The target was a type II toxin-antitoxin system HicA family toxin from a Chloroflexota bacterium.

Target sequence: MDCAAWMYSHEWFHVRYHLTMDELDRLAQRRRSVRPAELHRILTRAGFVAREGRGSHRVYKHPNMIGILTIPQNRNPVRAVYVDEVIKAVREVQQ

Starting nanobody (VHH) sequence, numbered sequentially: QVQLVESGGGLVQPGRSLRLSCAASGYSLSFMEMAWYRQAPGKQRELVASILSDGSSNYADSVKGRFTISRDNGKNTVYLQMNSLKPEDTAVYYCNVQGSDYWGQGTQVTVSS

Folding the sequences together gives this model.
Amino acid sequence: MDCAAWMYSHEWFHVRYHLTMDELDRLAQRRRSVRPAELHRILTRAGFVAREGRGSHRVYKHPNMIGILTIPQNRNPVRAVYVDEVIKAVREVQQ
Amino acid sequence: QVQLVESGGGLVQPGRSLRLSCAASGYSLSFMEMAWYRQAPGKQRELVASILSDGSSNYADSVKGRFTISRDNGKNTVYLQMNSLKPEDTAVYYCNVQGSDYWGQGTQVTVSS
């Protein structure tokens, strides 16, 4: 993509792949009752891309994040700590 | 502009312990998978241990029961406690942000009589 397309793509990406502070606050309020599929949809809405990891884990990357976020899929609901870490990761990449 | 700085290596006798530290700056690592790798002369770099954001960890078979990876997110630091050290643990130990090209400079561990 050239520089002009980059500017437009960046603004469009923000509009399409952005969760509001209210959405994140509501998620935090119910952090103990989030299902793995719901957490996946939240990450996908925020622009994270998933791949299969080792065992029953799923690995997420985002263009604005270094490294990987690895989430186990073997509990329903997910452990609340992973909801907290997803919220933190979403806030970090949206800054 | 992430920087990883390993420390804690040294020369020790077999059976002794060392604790490695990996301090990160320029980025918060609290939600990321982190790892320790090692590379002995003439060998390929190998995974020693990895740790998820919740503290869940995985180990190479050769170090299970002797090494413990841990993290302190308040200090943005990852540790490797190495007990019952053996000559075959001699290597340069590297900290890594998994899934990235961010590596520390390495810290030498030498286990010898």
């Amino acid at each position: 993509m050239d520089c002009a397309a980059w500017m437009y793509s960046h603004e469009w990406f923000h509009v399409r792949y952005h969760l509001t502070m209210d959405e994140l606050d509501r998620l935090a309020q119910r952090r103990r009752s989030v299902r793995p599929a719901e957490l996946h949809r939240i990450l996908t809405r925020a622009g994270f891309v998933a791949r299969e990891g080792r065992g029953s884990h799923r690995v997420y990357k985002h263009p604005n994040m270094i490294g990987i976020l690895t989430i186990p899929q073997n509990r329903n609901p997910v452990r609340a700590v992973y909801v907290d870490e997803v919220i933190k990761a979403v806030r970090e990449v949206q800054q | 502009q992430v920087q990883l700085v390993e420390s804690g290596g040294g020369l020790v006798q077999p059976g002794r312990s060392l604790r490695l530290s990996c301090a990160a700056s320029g980025y918060s690592l609290s939600f990321m998978e982190m790892a320790w790798y090692r590379q002995a002369p003439g060998k390929q770099r190998e995974l020693v241990a990895s740790i998820l954001s919740d503290g869940s960890s995985n180990y190479a078979d050769s170090v299970k029961g002797r090494f413990t990876i841990s993290r302190d997110n308040g200090k943005n630091t990852v540790y490797l406690q190495m007990n019952s050290l053996k000559p075959e643990d001699t290597a340069v130990y590297y900290c890594n942000v998994q899934g990235s090209d961010y590596w520390g400079q390495g810290t030498q561990v030498t286990v010898s009589s």

All structures and binding effects here were computed, and none was measured experimentally.

## Mutant 1: positions 33 and 53

The binder received p.Glu33Asp + p.Ser53Ala. Its Glu33, in CDR1, had packed against target Ile68, paired with it backbone to backbone, and hydrogen-bonded to target Thr70. Ser53, in CDR2, had only grazed target Tyr82 and Glu85.

After these changes, the binder was predicted to bind more loosely. No reliable pose emerged, and the loss could not be assigned to either change from this mutant alone.

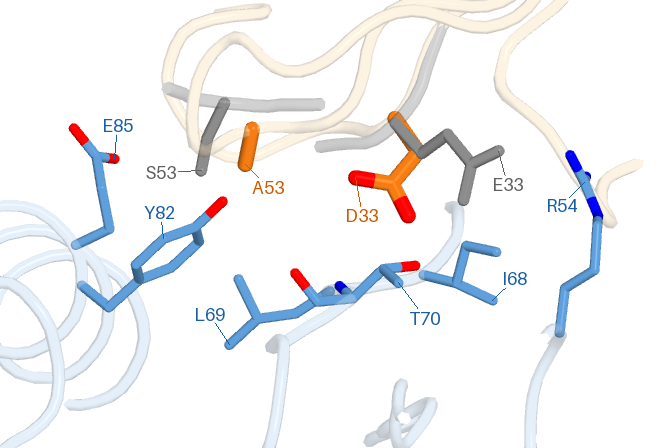
The p.Glu33Asp + p.Ser53Ala mutant laid onto the parent's pose, with old side chains in gray, new ones in orange, and target residues including Ile68, Thr70, Tyr82 and Glu85 in blue. Dashes in these pictures mark polar contacts in a single prediction; only those that persist from model to model count as bonds in the text.

## Mutant 2: position 33

Here p.Glu33Asp was made alone, keeping the charge but shortening the side chain that had met target Ile68 and Thr70.

Set against the parent sequence, its predicted binding was inferior, and its placement uncertain. This change was therefore enough to do harm. Glutamate's extra methylene may have let the side chain and backbone engage the target strand comfortably at the same time.

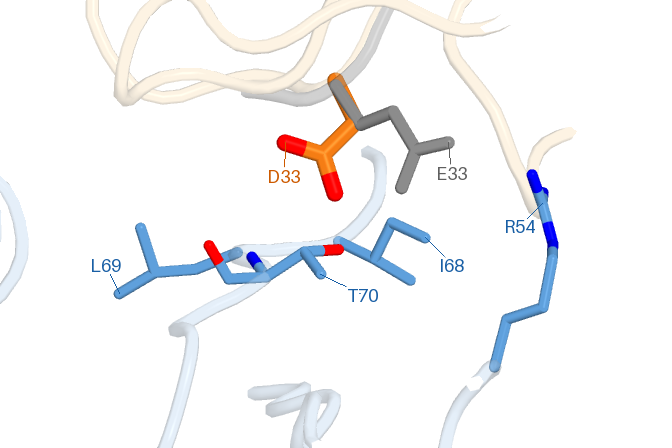
The p.Glu33Asp mutant laid onto the parent's pose, near target Ile68, Leu69 and Thr70.

## Mutant 3: positions 33 and 98

This mutant combined p.Glu33Asp + p.Gln98Arg. Like Glu33, the binder's CDR3 residue Gln98 had packed on target Ile68 and hydrogen-bonded to it through the backbone.

With this pair, the binder was expected to bind less avidly. The complex could not be modelled with confidence. Arginine did not rescue Asp33, though its own effect remained unknown.

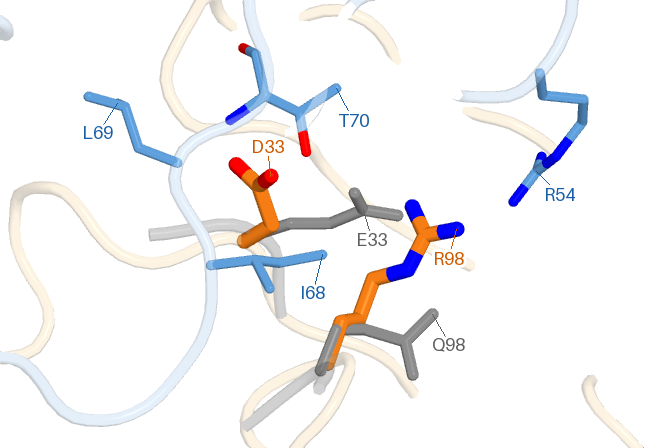
The p.Glu33Asp + p.Gln98Arg mutant laid onto the parent's pose, near target Arg54, Ile68 and Thr70.

## Mutant 4: positions 27 and 102

The changes p.Tyr27His + p.Tyr102Met replaced binder tyrosines in CDR1 and CDR3 that had both rested on target Ile66. Tyr27 had also packed against target Glu92 and hydrogen-bonded to the backbone of Asn64.

Afterwards, predicted binding was looser, and no dependable pose was found. Broad aromatic rings may have covered the hydrophobic Ile66 better than a small polar ring or a flexible chain, but neither change was tested separately.

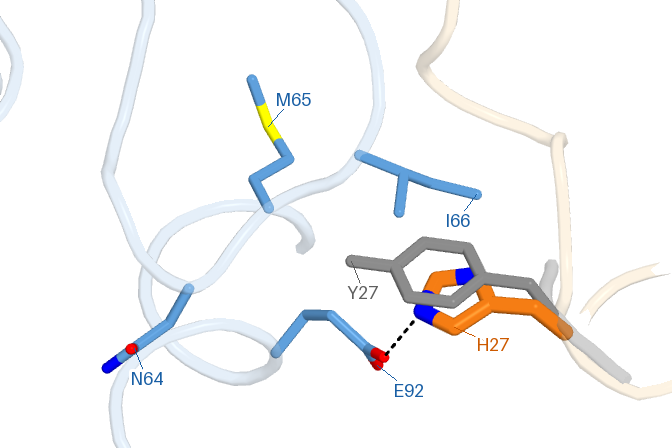
The p.Tyr27His change, with target Asn64, Met65, Ile66 and Glu92.

## Mutant 5: positions 98 and 99

In CDR3, p.Gln98Ser + p.Gly99Ser altered the binder glutamine lying on target Ile68 and the glycine whose backbone had hydrogen-bonded to target Lys61.

Compared with the parent sequence, computed binding was inferior. Without a trustworthy pose, the cause was unclear. Serine at 98 offered less surface for packing, and serine at 99 might have restricted the loop.

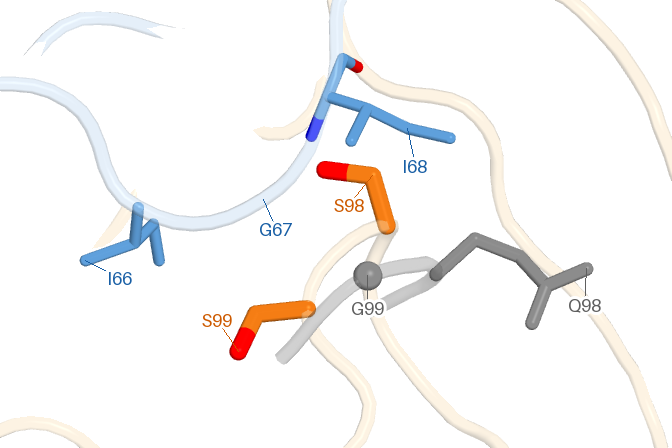
The p.Gln98Ser + p.Gly99Ser mutant laid onto the parent's pose, near target Ile66, Gly67 and Ile68.

## Mutant 6: positions 32 and 99

The pair p.Met32Arg + p.Gly99Glu introduced charges into CDR1 and CDR3. Binder Met32 had packed on target Met65 and Ile66, while Gly99 had offered only its backbone to target Lys61.

With these changes, the binder was predicted to bind far more avidly, and this became the parent sequence. Arg32 formed a salt bridge with target Glu92 and a hydrogen bond to the Ile66 backbone. Glu99 kept the backbone bond to Lys61, packed on Ile68 and formed a salt bridge with target Arg51.

Elsewhere, binder Ser53 gained a hydrogen bond to target Glu85, and binder Asn58 settled against target Arg54. Binder Val2 left Ile66, and Gln98 lost its backbone pairing with Ile68. Long side chains reaching opposite charges beside a hydrophobic patch plausibly explained the gain, although the credit could not be divided between them.

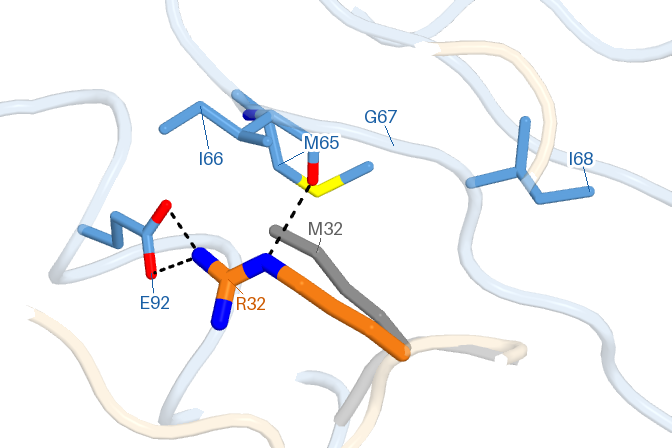
The p.Met32Arg change, with target Met65, Ile66, Ile68 and Glu92.

## Mutant 7: positions 31 and 99

The new parent sequence received p.Phe31Asn + p.Glu99Asn. Binder Phe31, in CDR1, had nestled among target Met65, Leu69 and the helix residues Glu85, Lys88 and Ala89. Glu99 had engaged target Arg51, Lys61 and Ile68.

After this, the binder was expected to bind much more loosely, and it could not be placed reliably. A small amide was probably a poor substitute for the ring at 31, and a neutral one at 99 could not form a salt bridge. Either or both might have mattered.

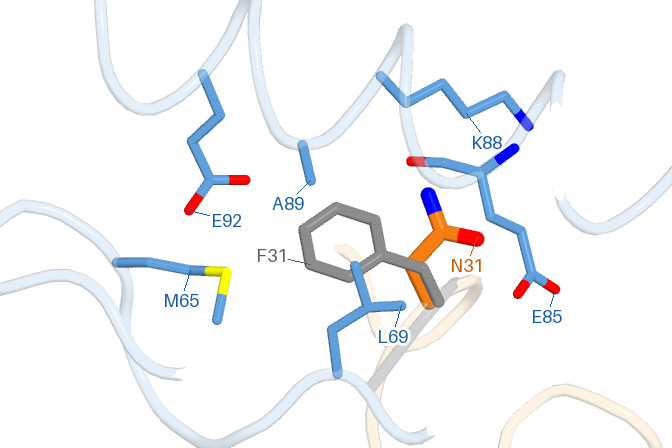
The p.Phe31Asn change laid onto the parent's pose, among target Met65, Leu69, Glu85, Lys88 and Ala89.

## Mutant 8: position 97

The change p.Val97Leu enlarged a binder CDR3 side chain that had packed on target Ile66.

Against the parent sequence, predicted binding was far inferior, with no convincing pose. Since both residues are hydrophobic, shape was the likelier cause. Leucine may have crowded Ile66, or supported the base of the loop less well than the compact, beta-branched valine.

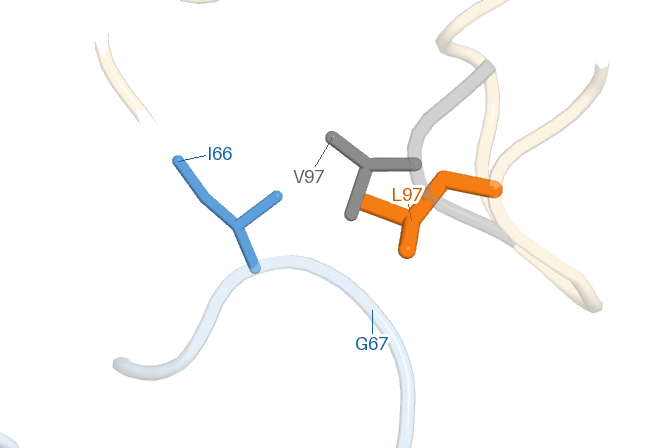
The p.Val97Leu change, with target Ile66 and Gly67.

## Mutant 9: position 100

The change p.Ser100Asp added a negative charge to the binder's CDR3, where serine had only brushed target Ile66 and Gly67.

With it, the binder was predicted to bind much less avidly. The pose was uncertain, and serine's faint contacts did not explain so large a loss. A carboxylate between binder Glu99 and Asp101 might have strained the loop or been costly to bury beside Ile66.

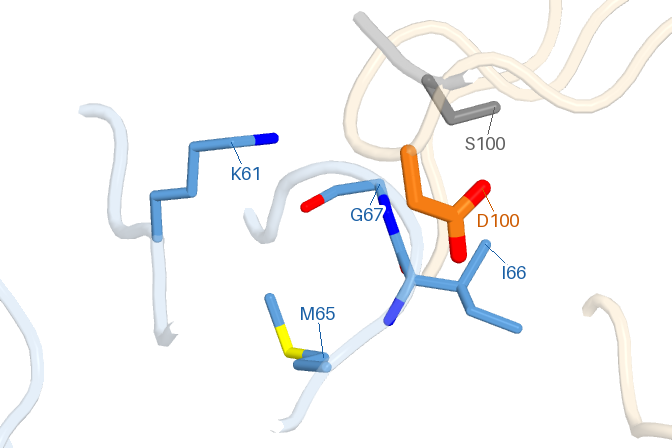
The p.Ser100Asp mutant laid onto the parent's pose, near target Lys61, Ile66 and Gly67.

## Mutant 10: position 53

In CDR2, p.Ser53Glu replaced the binder serine that had hydrogen-bonded to target Glu85.

After the change, modelled binding was looser. Glu53 hydrogen-bonded to target His57, Thr70 and Tyr82 and packed on the latter two, while binder Arg32 gained a salt bridge with Glu85. However, binder Phe31 moved off target Met65, Leu69 and Lys88 and onto Val81 and Tyr82. The longer side chain seemed to have shifted the binder, trading a good seat for Phe31 against polar contacts worth less.

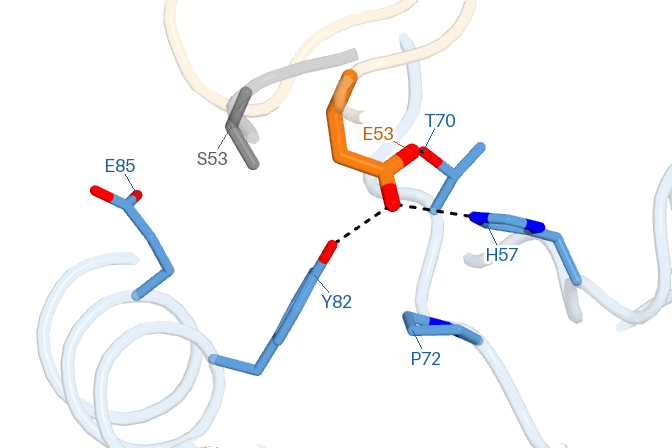
The p.Ser53Glu change, with target His57, Thr70, Tyr82 and Glu85.

## Mutant 11: position 30

The change p.Ser30Glu fell in the binder's CDR1, where serine now lay only lightly against target Glu85 and Lys88.

Set beside the parent sequence, its computed binding was essentially indistinguishable, and it was not kept. Glu30 packed on Lys88 and formed a salt bridge with it. At the interface's edge, that pairing perhaps only repaid the cost of displacing water and ordering flexible side chains.

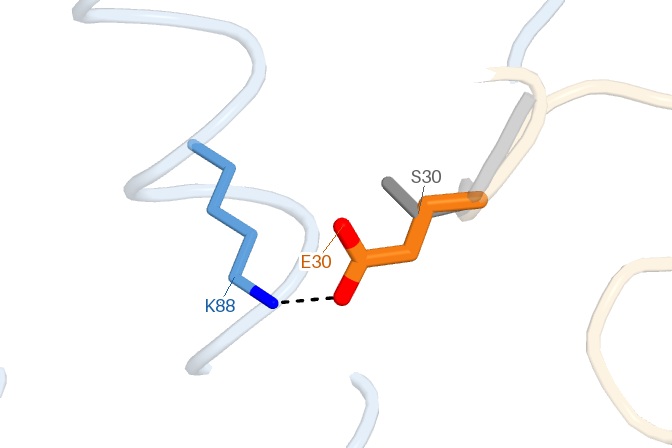
The p.Ser30Glu change, with target Lys88.

## Mutant 12: position 52

The change p.Leu52Ile moved the branch point of a binder CDR2 side chain that had packed on target Thr70.

With isoleucine, the binder was predicted to bind more avidly, and this became the parent sequence, retaining Arg32 and Glu99. Ile52 stayed on Thr70 and also reached target Pro72. Its shape probably fitted this stretch of strand better without adding bulk or charge.

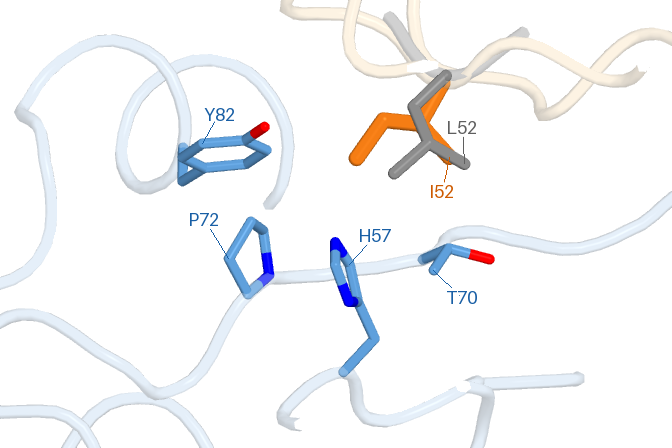
The p.Leu52Ile change, with target His57, Thr70, Pro72 and Tyr82.

## Mutant 13: positions 33 and 53

The pair p.Glu33Asp + p.Ser53Ala was tried on the updated parent sequence. Binder Glu33 still held target Ile68 and Thr70, and Ser53 was again only skimming target Tyr82 and Glu85.

After these changes, the binder was expected to bind far more loosely. No credible pose resulted, and the changes gathered so far had evidently not made this pair tolerable.

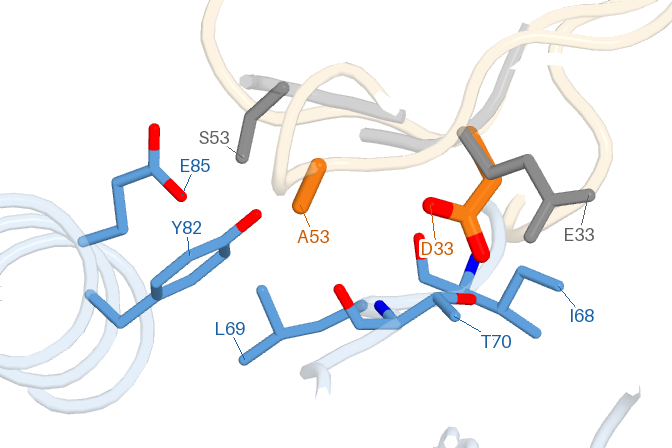
The p.Glu33Asp + p.Ser53Ala mutant laid onto the parent's pose, near target Ile68, Thr70, Tyr82 and Glu85.

## Mutant 14: position 33

The single change p.Glu33Asp was also repeated, shortening the binder residue that lay along target Ile68 and Thr70.

Relative to the parent sequence, predicted binding was far inferior, and the binding position was unresolved. A large loss thus needed no change at 53, which again suggested that side-chain length mattered at 33.

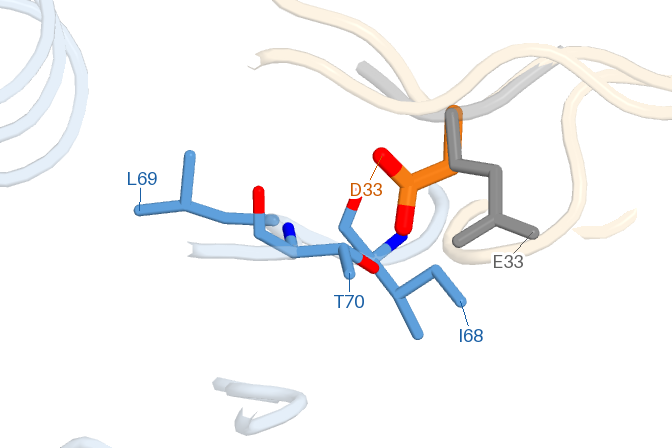
The p.Glu33Asp mutant laid onto the parent's pose, near target Ile68, Leu69 and Thr70.

## Mutant 15: position 58

In CDR2, p.Asn58Asp put a negative charge on the binder residue that had packed against target Arg54.

With it, the binder was expected to bind less avidly. Asp58 still touched Arg54 but formed no salt bridge in this model. The contacts left the loss unexplained, though a carboxylate is generally harder to strip of water than an amide.

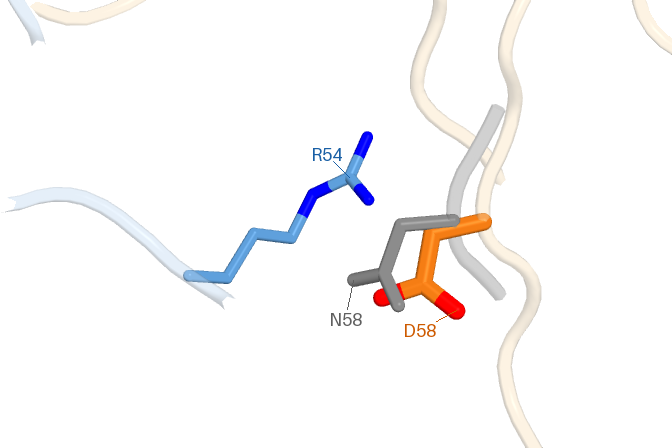
The p.Asn58Asp change, with target Arg54.

## Mutant 16: positions 33 and 58

The combination p.Glu33Asp + p.Asn58Asp altered both the binder's contact with target Ile68 and Thr70 and its contact with target Arg54.

After this, computed binding was far looser. Asp58 did form a salt bridge with Arg54. Asp33 kept the Ile68 packing and the Thr70 hydrogen bond but lost the backbone pairing with Ile68. Binder Ser53 bonded to the Thr70 backbone, and Phe31 left target Met65, Leu69 and Lys88 for Val81. Aspartate could therefore reach Thr70, but perhaps only in a poorer overall fit, for which the salt bridge did not compensate.

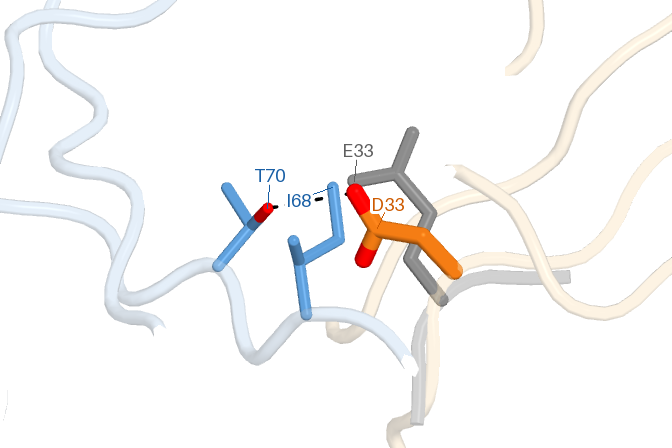
The p.Glu33Asp change, with target Ile68 and Thr70.

## What the predictions favored

The best design was mutant 12, carrying p.Met32Arg + p.Leu52Ile + p.Gly99Glu. It was predicted to bind far better than the starting nanobody, with moderate confidence in the modelled interface.

Final sequence: QVQLVESGGGLVQPGRSLRLSCAASGYSLSFREMAWYRQAPGKQRELVASIISDGSSNYADSVKGRFTISRDNGKNTVYLQMNSLKPEDTAVYYCNVQESDYWGQGTQVTVSS

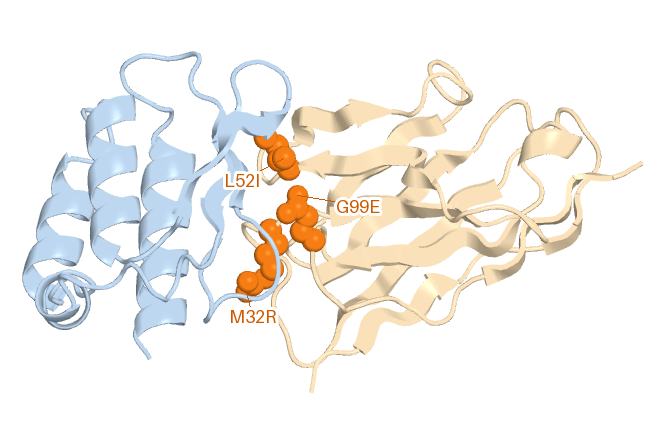
The final complex, with the target in pale blue, the binder in pale orange and the side chains that differ from the start as orange spheres.

The predictions favored a binder centered on the target's Met65 to Thr70 segment and the neighboring helix. Binder position 33 needed glutamate's length, with backbone pairing to Ile68 and a hydrogen bond to Thr70. A compact valine at 97 and tyrosines at 27 and 102 covered target Ile66, Gln98 lay on Ile68, and Phe31 sat between Met65, Leu69 and the helix. Of these, only positions 33 and 97 were changed in isolation.

Around that core, the models preferred beta-branched Ile52 on target Thr70 and Pro72. They also favored, as a pair, Arg32 facing target Glu92 and Glu99 facing Arg51 and Lys61. Binder Asp54 paired with target Arg79 and Tyr82 but was never varied.

The predictions argued against aspartate at binder positions 33, 58 and 100, leucine at 97 and glutamate at 53, while glutamate at 30 was neutral. An added salt bridge did not guarantee better predicted binding, and both modelled mutants that moved Phe31 off Met65 and Leu69 fared worse despite gaining one.